The binder, a nanobody, covered a surface of a NIPSNAP family protein from Microbacterium where helices lay beside strands. The helices offered leucine, methionine and aromatic side chains among charged ones, while the strands presented a tyrosine surrounded by arginines and glutamates. All structures and binding effects described here were computed, and none was measured.

Target sequence: MITVHLRYEIDPEQLDAFTEYGREWIRLVTKLGGTHHGYFLPSEGDSDEAFALFTFPSLAEYEAYRSASMVDPECLAAFELARRTRCIRRYERRFLTPLFS

Starting binder sequence: QVQLVESGGGLVQAGDSLRLSCAASGRTSWLDVMAWFRQAPGKEREFVAAITLLFGKTYYADSVRGRFTISKDNAKNTVNLRMNSLKSEDTAIYYCAADSNDYYILRGYYDDVDYWGQGTQVTVSS

Modelled complex:
């Protein structure tokens, strides 16, 4: 199993758009074969940082998800939402071994 | 922060081959895709080729498909563009680009691309 950790630098004035983006990706990752562990939005402290975690059975299945996302109309709409609103300034991707128990 | 430095440009004759290189330095572990673009005088910057850094998947503009080959060297954080059967229409400044999200490069949203190099001139004489 492989867990994807995303760290976002967001525009705080576009937090509503980013929240919509996060809700869509919670559903879309699940649709495309992953397990989403949630988006974590700014609460206290810095207002421009957010995180997401999701897991696939293997790196190969993560690759299949990425390829599928580039043609899925709902995924493209979510990418377009982020592009149009500029809610995401940049993000980092790390691959982790999960320890759930 | 990522810095991109291109090399390998020059003056060649039509039909010749040329190899461009792009060296990435800094926080390169965050990058998901590297690409080549080009800009001829009086024209807009256009996509040439891209390679994803984790899986090595390659993409080409129709105008260069079959003539150009993009490849990566993970040990040197370098992406190369082998250009065969060069034509006068290939004359341009060639730019290296990189991003954490391949969506922008692959869908043509170049204003949203994170990192650009300074460019290297390729001139193909007839």
């Amino acid at each position: 199993m492989i867990t994807v950790h995303l760290r976002y630098e967001i525009d705080p004035e576009q937090l509503d758009a980013f929240t919509e983006y996060g809700r869509e990706w919670i559903r879309l990752v699940t649709k495309l074969g992953g397990t989403h562990h949630g988006y974590f939005l700014p609460s206290e402290g810095d207002s421009d940082e957010a995180f997401a975690l999701f897991t696939f059975p293997s790196l190969a299945e993560y690759e299949a998800y990425r390829s599928a996302s580039m043609v899925d109309p709902e995924c493209l709409a979510a990418f377009e939402l982020a592009r149009r609103t500029r809610c995401i300034r940049r993000y980092e991707r790390r691959f982790l071994t999960p320890l759930f128990s | 922060q990522v810095q991109l430095v291109e090399s390998g440009g020059g003056l060649v004759q039509a039909g010749d081959s040329l190899r461009l290189s792009c060296a990435a330095s800094g926080r390169t572990s965050w990058l998901d895709v590297m690409a080549w673009f080009r800009q001829a005088p009086g024209k807009e910057r256009e996509f040439v080729a891209a390679i994803t850094l984790l899986f090595g998947k390659t993409y080409y503009a129709d105008s260069v498909r079959g003539r150009f080959t993009i490849s990566k060297d993970n040990a040197k954080n370098t992406v190369n563009l082998r250009m065969n059967s060069l034509k006068s229409e290939d004359t341009a400044i060639y730019y290296c680009a990189a991003d954490s999200n391949d969506y922008y490069i692959l869908r043509g949203y170049y204003d949203d691309v994170d990192y650009w190099g300074q460019g290297t001139q390729v001139t193909v004489s007839s």

Numbering ran sequentially along each chain, without an antibody scheme. At the start, the binder's CDR1 met target Arg66, Glu92 and Arg93, and its CDR2 covered target Leu59, Tyr62, Glu63 and Phe95. CDR3 stretched from target Tyr91 across the helical residues Met70, Leu76, Phe79 and Arg83. Each trial made one substitution in the parent sequence, meaning the best design up to that point, and was judged against it.

In the first trial, p.Asn101Arg in CDR3 had a neutral influence on predicted binding. The asparagine had rested against target Tyr91 and hydrogen-bonded to it. Arginine stayed against that ring and bonded instead to the backbone of target Ile88 and Arg89. Polar contacts with target Arg66, Met70 and Arg93 were lost elsewhere, possibly cancelling the gain, and the substitution was not kept.

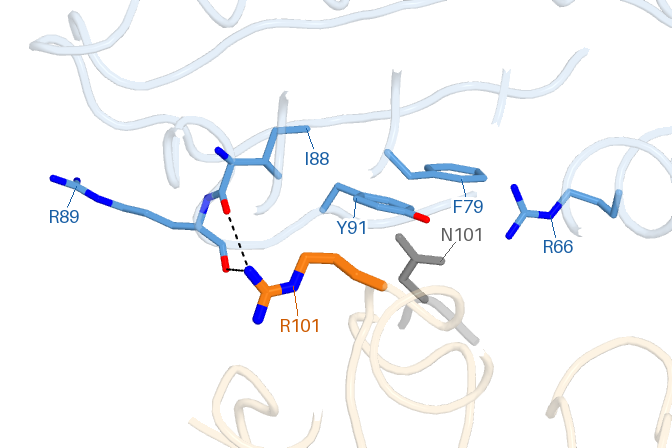
The p.Asn101Arg site, with the old side chain in gray, the new one in orange, and target Arg66, Phe79, Ile88, Arg89 and Tyr91 in blue. These views use one predicted model apiece and draw its polar contacts as dashes; a bond that most other predictions lack is treated as absent in the text.

The p.Leu54Val variant was predicted to bind about as strongly as the parent sequence, which stayed in place. In CDR2, leucine had spanned target Leu59 and Phe95, whereas the shorter valine reached only Phe95. Binder Ser100 also lost its hydrogen bonds to the target, at no evident cost.

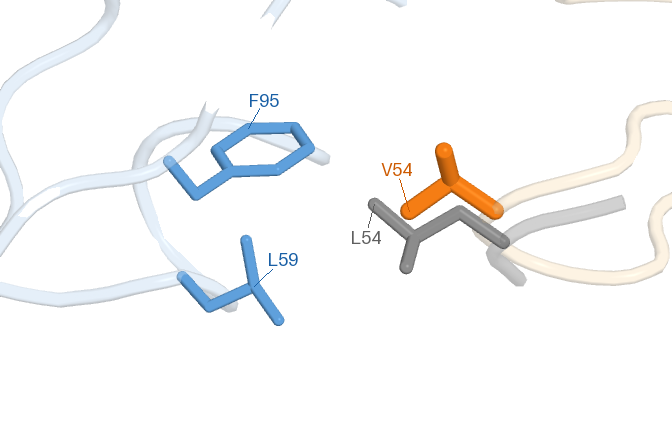
The p.Leu54Val site with target Leu59 and Phe95.

Where p.Ser100Ala was made, modelled affinity was essentially preserved. The serine in CDR3 had hydrogen-bonded to target Tyr91 and Arg93. Alanine, lacking a hydroxyl, lay against Tyr91 and bonded to it through the binder's backbone. This seemed an even exchange, and serine was retained.

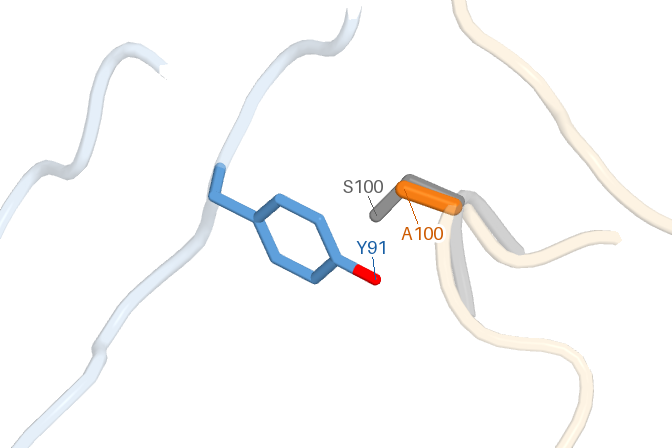
The p.Ser100Ala site with target Tyr91.

The computed effect of p.Arg107Met on binding was neutral. This CDR3 arginine had touched target Leu76 and hydrogen-bonded to the backbone of target Met70, and methionine replaced both with a nonpolar contact to Met70. A positive charge therefore appeared unnecessary here, though the parent sequence stood.

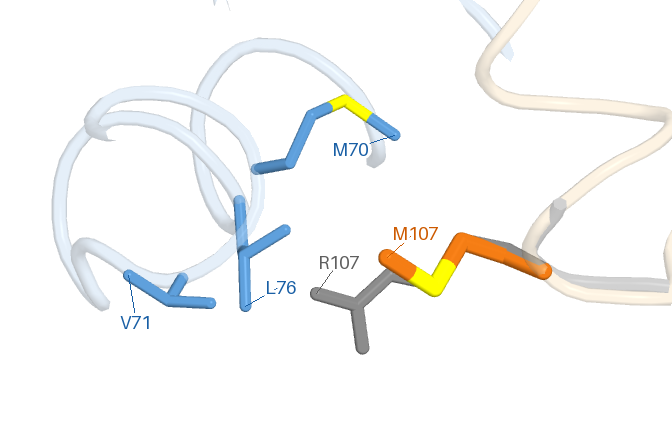
The p.Arg107Met site with target Met70, Val71 and Leu76.

Put simply, p.Tyr103Phe was predicted to leave the binder sticking much as before, and it was not adopted. Without its hydroxyl, the CDR3 ring still met target Met70 and Phe79 but no longer Leu76. The ring itself probably supplied most of what this hydrophobic patch needed.

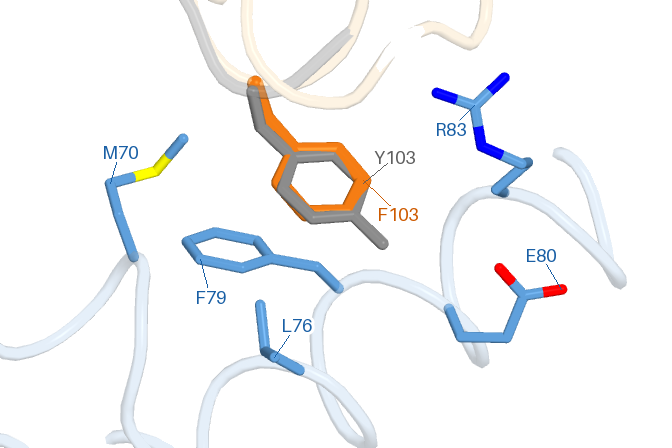
The p.Tyr103Phe site with target Met70, Leu76, Phe79, Glu80 and Arg83.

Within CDR1, p.Asp32Pro neither favored nor disfavored modelled binding. Aspartate had formed salt bridges with target Arg66 and Arg93, while proline only grazed Arg93, and binder Ser100 gained contact with target Tyr91. The bridges seemed dispensable in this setting, but aspartate remained in the parent sequence.

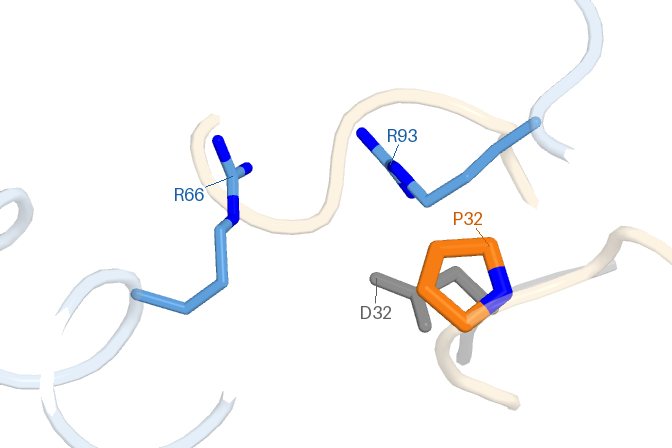
The p.Asp32Pro site with target Arg66 and Arg93.

The p.Asn101Pro variant was expected to bind about as strongly as the parent sequence and was set aside. Proline stayed against target Tyr91 but exchanged the hydrogen bond to it for one between the binder's backbone and target Arg66. As with arginine, giving up the asparagine's bond carried no apparent net penalty.

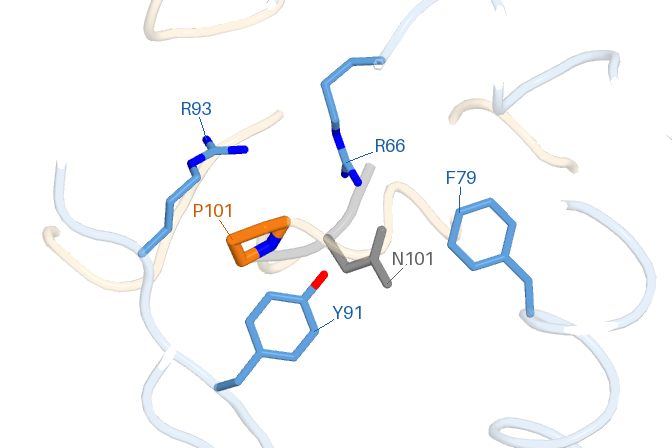
The p.Asn101Pro site with target Arg66, Phe79, Tyr91 and Arg93.

Where p.Asn101Phe was made, predicted affinity climbed sharply. Phenylalanine gave up the hydrogen bond to target Tyr91 and nestled against both that ring and target Ile88. Neighboring binder Ser100 lost its bond to target Arg93 but gained contact with Arg90 and Tyr91, including a backbone hydrogen bond to the latter. A large aromatic group plausibly filled this hydrophobic spot as asparagine, arginine and proline had not. The variant became the parent sequence.

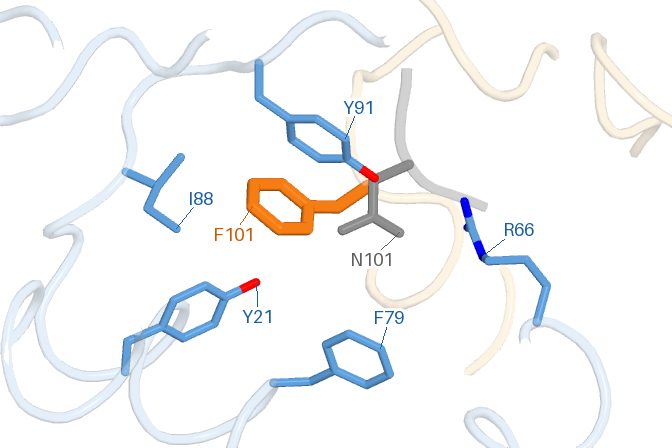
The p.Asn101Phe site with target Tyr21, Arg66, Phe79, Ile88 and Tyr91.

The effect of p.Arg107Tyr on computed binding was positive, and the substitution was carried forward. Tyrosine kept the hydrogen bond to the backbone of target Met70 while lying against both Met70 and Leu76. It seemed to combine what arginine and methionine had each offered, enough to outweigh a lost salt bridge between binder Asp114 and target Arg90.

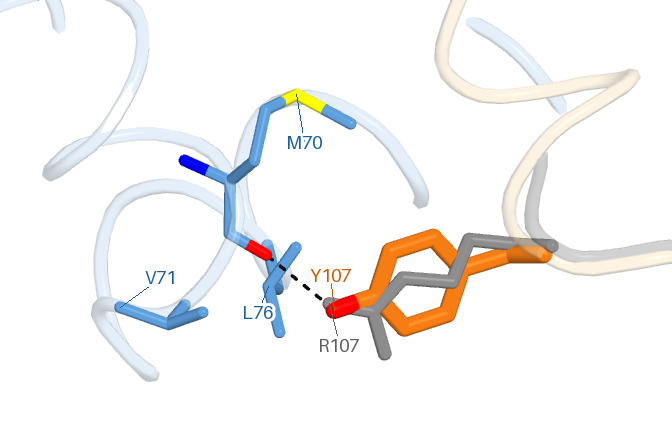
The p.Arg107Tyr site with target Met70, Val71 and Leu76.

In plain terms, p.Tyr109Glu made the binder stick less tightly in the prediction, and it was dropped. The CDR3 tyrosine had leaned on target Arg83, which glutamate scarcely reached despite its complementary charge. Other CDR3 contacts shifted, with binder Phe101 moving from target Ile88 to Phe79 and binder Tyr107 losing its hydrogen bond. An acid without a firm partner may have unsettled the loop.

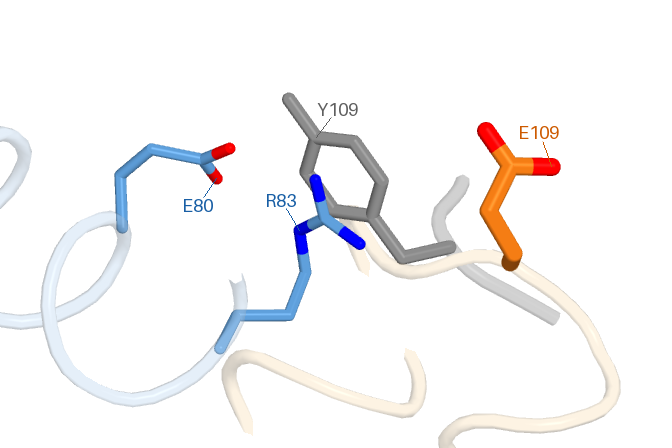
The p.Tyr109Glu site with target Glu80 and Arg83.

Within CDR2, p.Thr52Gly had a neutral influence on predicted binding. Neither threonine nor glycine made lasting contact with the target. The salt bridge from binder Asp114 to target Arg90 returned without clear benefit, so the parent sequence was unchanged.

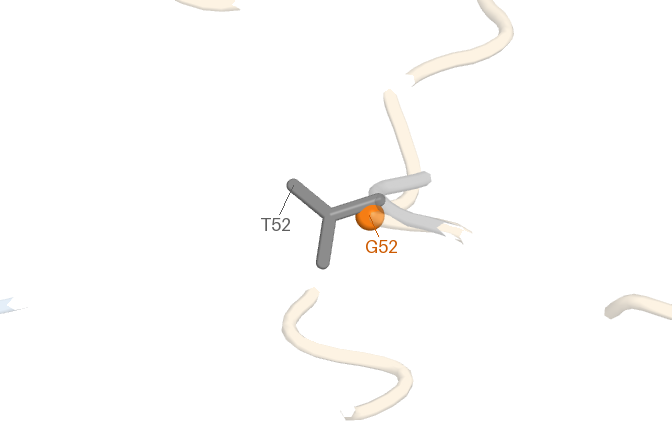
The p.Thr52Gly site, with no target residue near enough to be drawn.

The p.Trp30Asp variant was predicted to bind far less strongly and was rejected. In the parent sequence, this CDR1 tryptophan spread over target Arg7, Arg90, Tyr91 and Glu92. Aspartate formed a salt bridge with Arg90 but sat close to the like-charged Glu92, and binder Ser29 lost its hold on that glutamate. The new bridge apparently could not replace the broad indole surface.

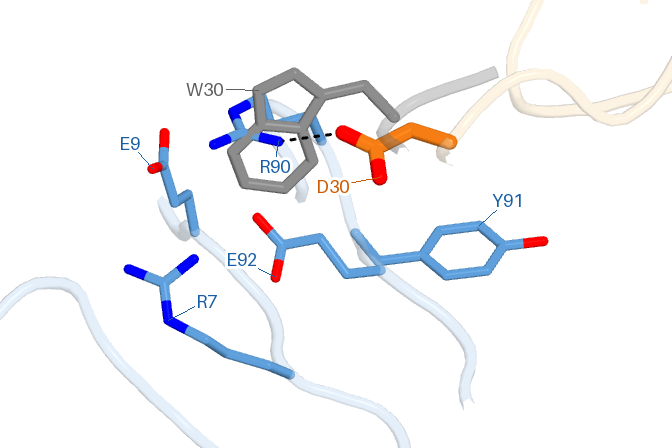
The p.Trp30Asp site with target Arg7, Glu9, Arg90, Tyr91 and Glu92.

Where p.Trp30Arg was made, modelled affinity fell steeply, and tryptophan stayed. Arginine paired with target Glu9 and Glu92 but came close to target Arg7 and Arg90 and lost the contact with Tyr91. Binder Ser29 again let go of target Glu92. On this patch of mixed charges, either sign seemed to meet repulsion along with attraction.

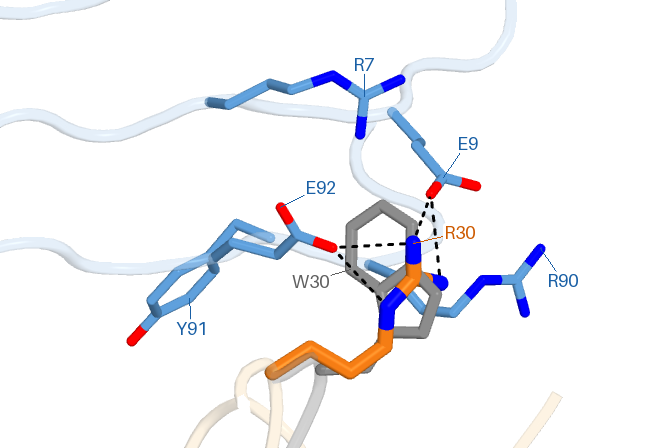
The p.Trp30Arg site with target Arg7, Glu9, Arg90, Tyr91 and Glu92.

The predicted effect of p.Trp30Glu on binding was negative, though less severe than that of aspartate or arginine. Of the tryptophan's partners on the target, glutamate kept only Arg90, and it too was discarded. Every replacement covered less of the strands, which suggested lost coverage as the shared cause.

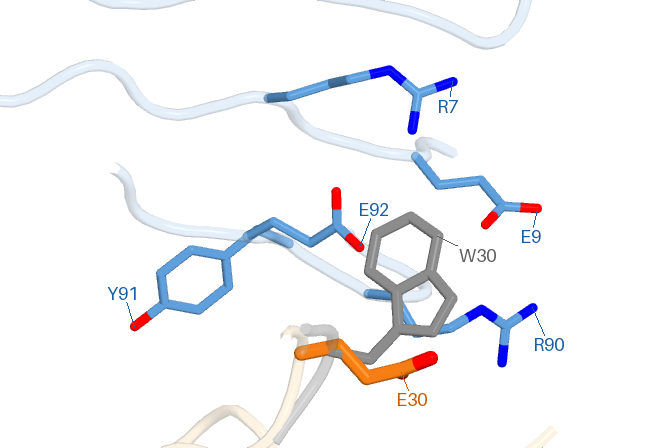
The p.Trp30Glu site with target Arg7, Glu9, Arg90, Tyr91 and Glu92.

Put simply, p.Tyr109Gly left the modelled binder sticking about as tightly as before, and it was not taken up. Glycine lost the contact with target Arg83, but binder Tyr103 picked that residue up, and binder Tyr104 bonded to the backbone of target Ala82. Binder Tyr107 lost its hydrogen bond here too, so the earlier setback at position 109 probably owed more to glutamate itself than to losing that bond or the ring.

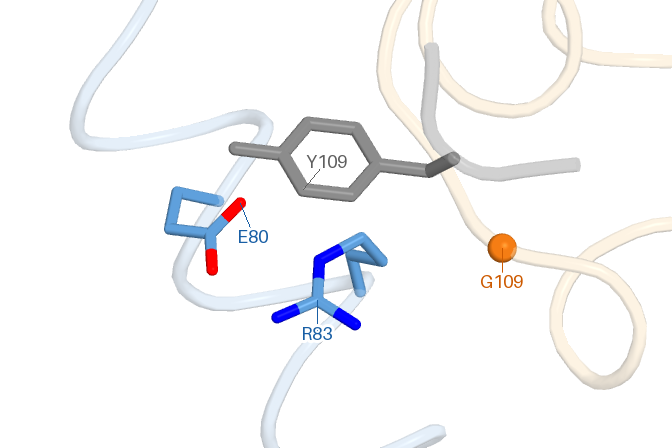
The p.Tyr109Gly site with target Glu80 and Arg83.

Within CDR1, p.Asp32Ile strongly disfavored predicted binding and was not kept. Isoleucine gave up the salt bridges and only brushed target Arg66, Tyr91 and Arg93, while binder Arg27 and Ser29 lost contacts with target Glu92. Proline had shed the same bridges harmlessly, so their loss alone was an incomplete explanation. The branched side chain may have disturbed CDR1, or the newer parent sequence may have relied more on aspartate.

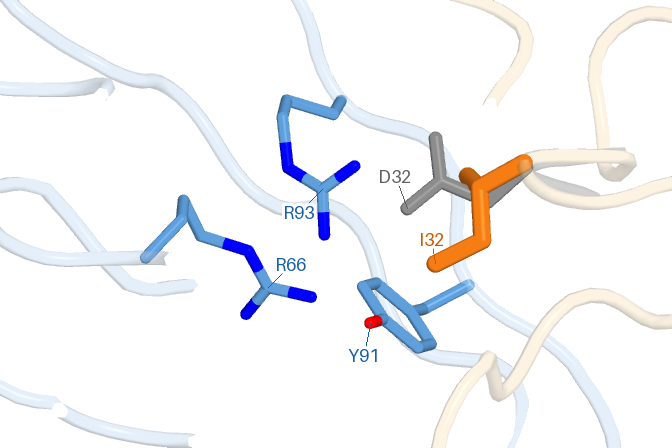
The p.Asp32Ile site with target Arg66, Tyr91 and Arg93.

The p.Tyr104His variant was computed to bind much less strongly, and tyrosine was retained. Both rings lay against target Arg83, so the local contact did not explain the result. Farther away, binder Ser100 lost its hydrogen bonds to target Tyr91 and binder Arg27 its salt bridge to target Glu92, hinting at a wider shift in the fit.

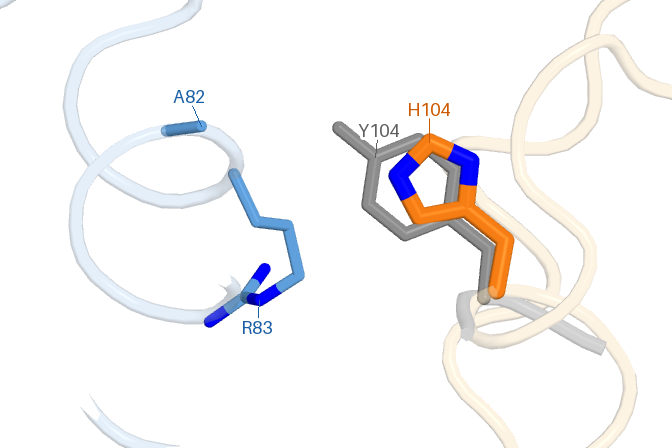
The p.Tyr104His site with target Ala82 and Arg83.

Where p.Ser29Asn was made, expected affinity dropped, and the parent sequence stood. Serine in CDR1 had both hydrogen-bonded to target Glu92 and fitted closely against it, whereas asparagine kept only the bond. Binder Ser100 and Tyr115 also lost hydrogen bonds to target Tyr91 and Arg90, respectively. The larger amide may have hindered a close approach to the strand.

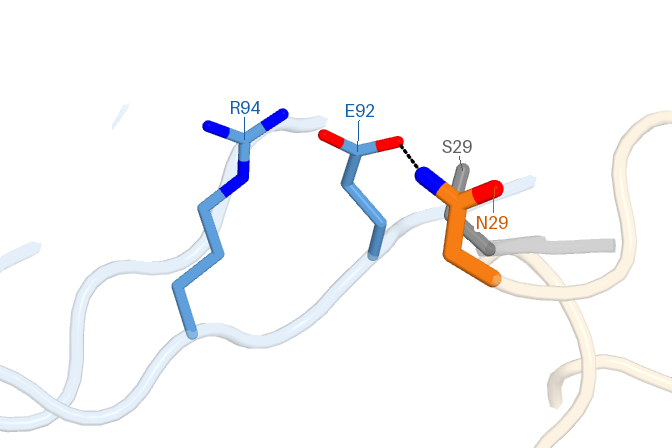
The p.Ser29Asn site with target Glu92 and Arg94.

The effect of p.Asp102Ala on predicted binding was positive, and the substitution was kept. This CDR3 position exchanged a salt bridge with target Arg66 for a nonpolar contact with target Met70. Binder Phe101 extended to target Phe79 and Ala82, and binder Asp114 regained target Arg90, although binder Ser100 lost a backbone hydrogen bond. A small uncharged residue, easier to strip of water, may have let the loop settle onto the helices.

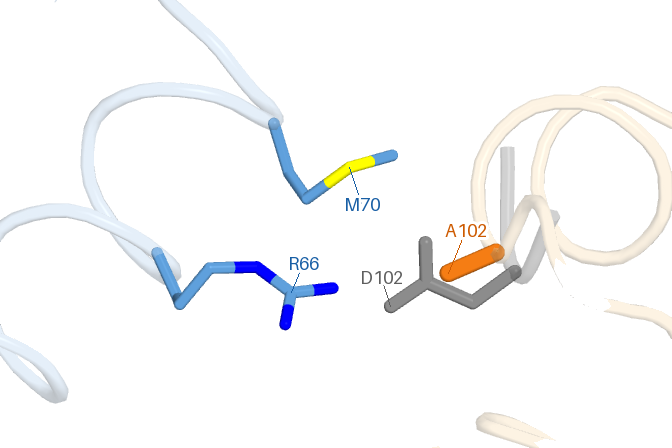
The p.Asp102Ala site with target Arg66 and Met70.

The best design overall combined p.Asn101Phe, p.Arg107Tyr and p.Asp102Ala, and it was predicted to bind far better than the starting binder, with a confidently modelled interface.

Final binder sequence: QVQLVESGGGLVQAGDSLRLSCAASGRTSWLDVMAWFRQAPGKEREFVAAITLLFGKTYYADSVRGRFTISKDNAKNTVNLRMNSLKSEDTAIYYCAADSFAYYILYGYYDDVDYWGQGTQVTVSS

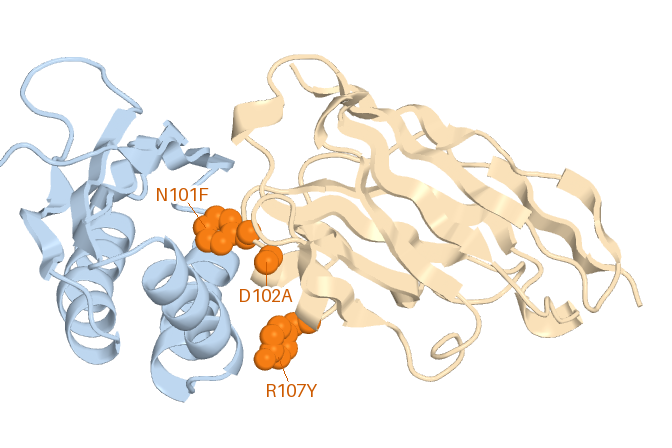
The whole final complex, with the target in pale blue, the binder in pale orange, and the side chains that differed from the start as orange spheres.

Taken together, the predictions favored a binder that brought aromatic and small nonpolar CDR3 side chains to the target's hydrophobic surface. Binder position 101 did best with phenylalanine against target Phe79, Ala82, Ile88 and Tyr91, position 102 with alanine beside target Met70, and position 107 with a tyrosine that both covered target Met70 and Leu76 and made a hydrogen bond. Binder position 103 accepted tyrosine or phenylalanine, while 104 strongly preferred tyrosine to histidine. In CDR1, the predictions favored the broad, neutral Trp30 over the strands, the small Ser29 beside target Glu92, and Asp32 facing target Arg66 and Arg93, although proline was tolerated there early on.

Binder positions 52, 54, 100 and 109 each accepted a smaller residue without predicted gain. Binder Phe55, against target Leu59, Tyr62 and Glu63, went untested, as did binder Asp112 and Asp114, which paired with target arginines. The substitutions to avoid, on these predictions, were a charge of either sign at binder position 30, asparagine at 29, isoleucine at 32, histidine at 104 and glutamate at 109. Despite the target's many arginines, no added acid improved modelled binding, and the gains came with closer nonpolar contact.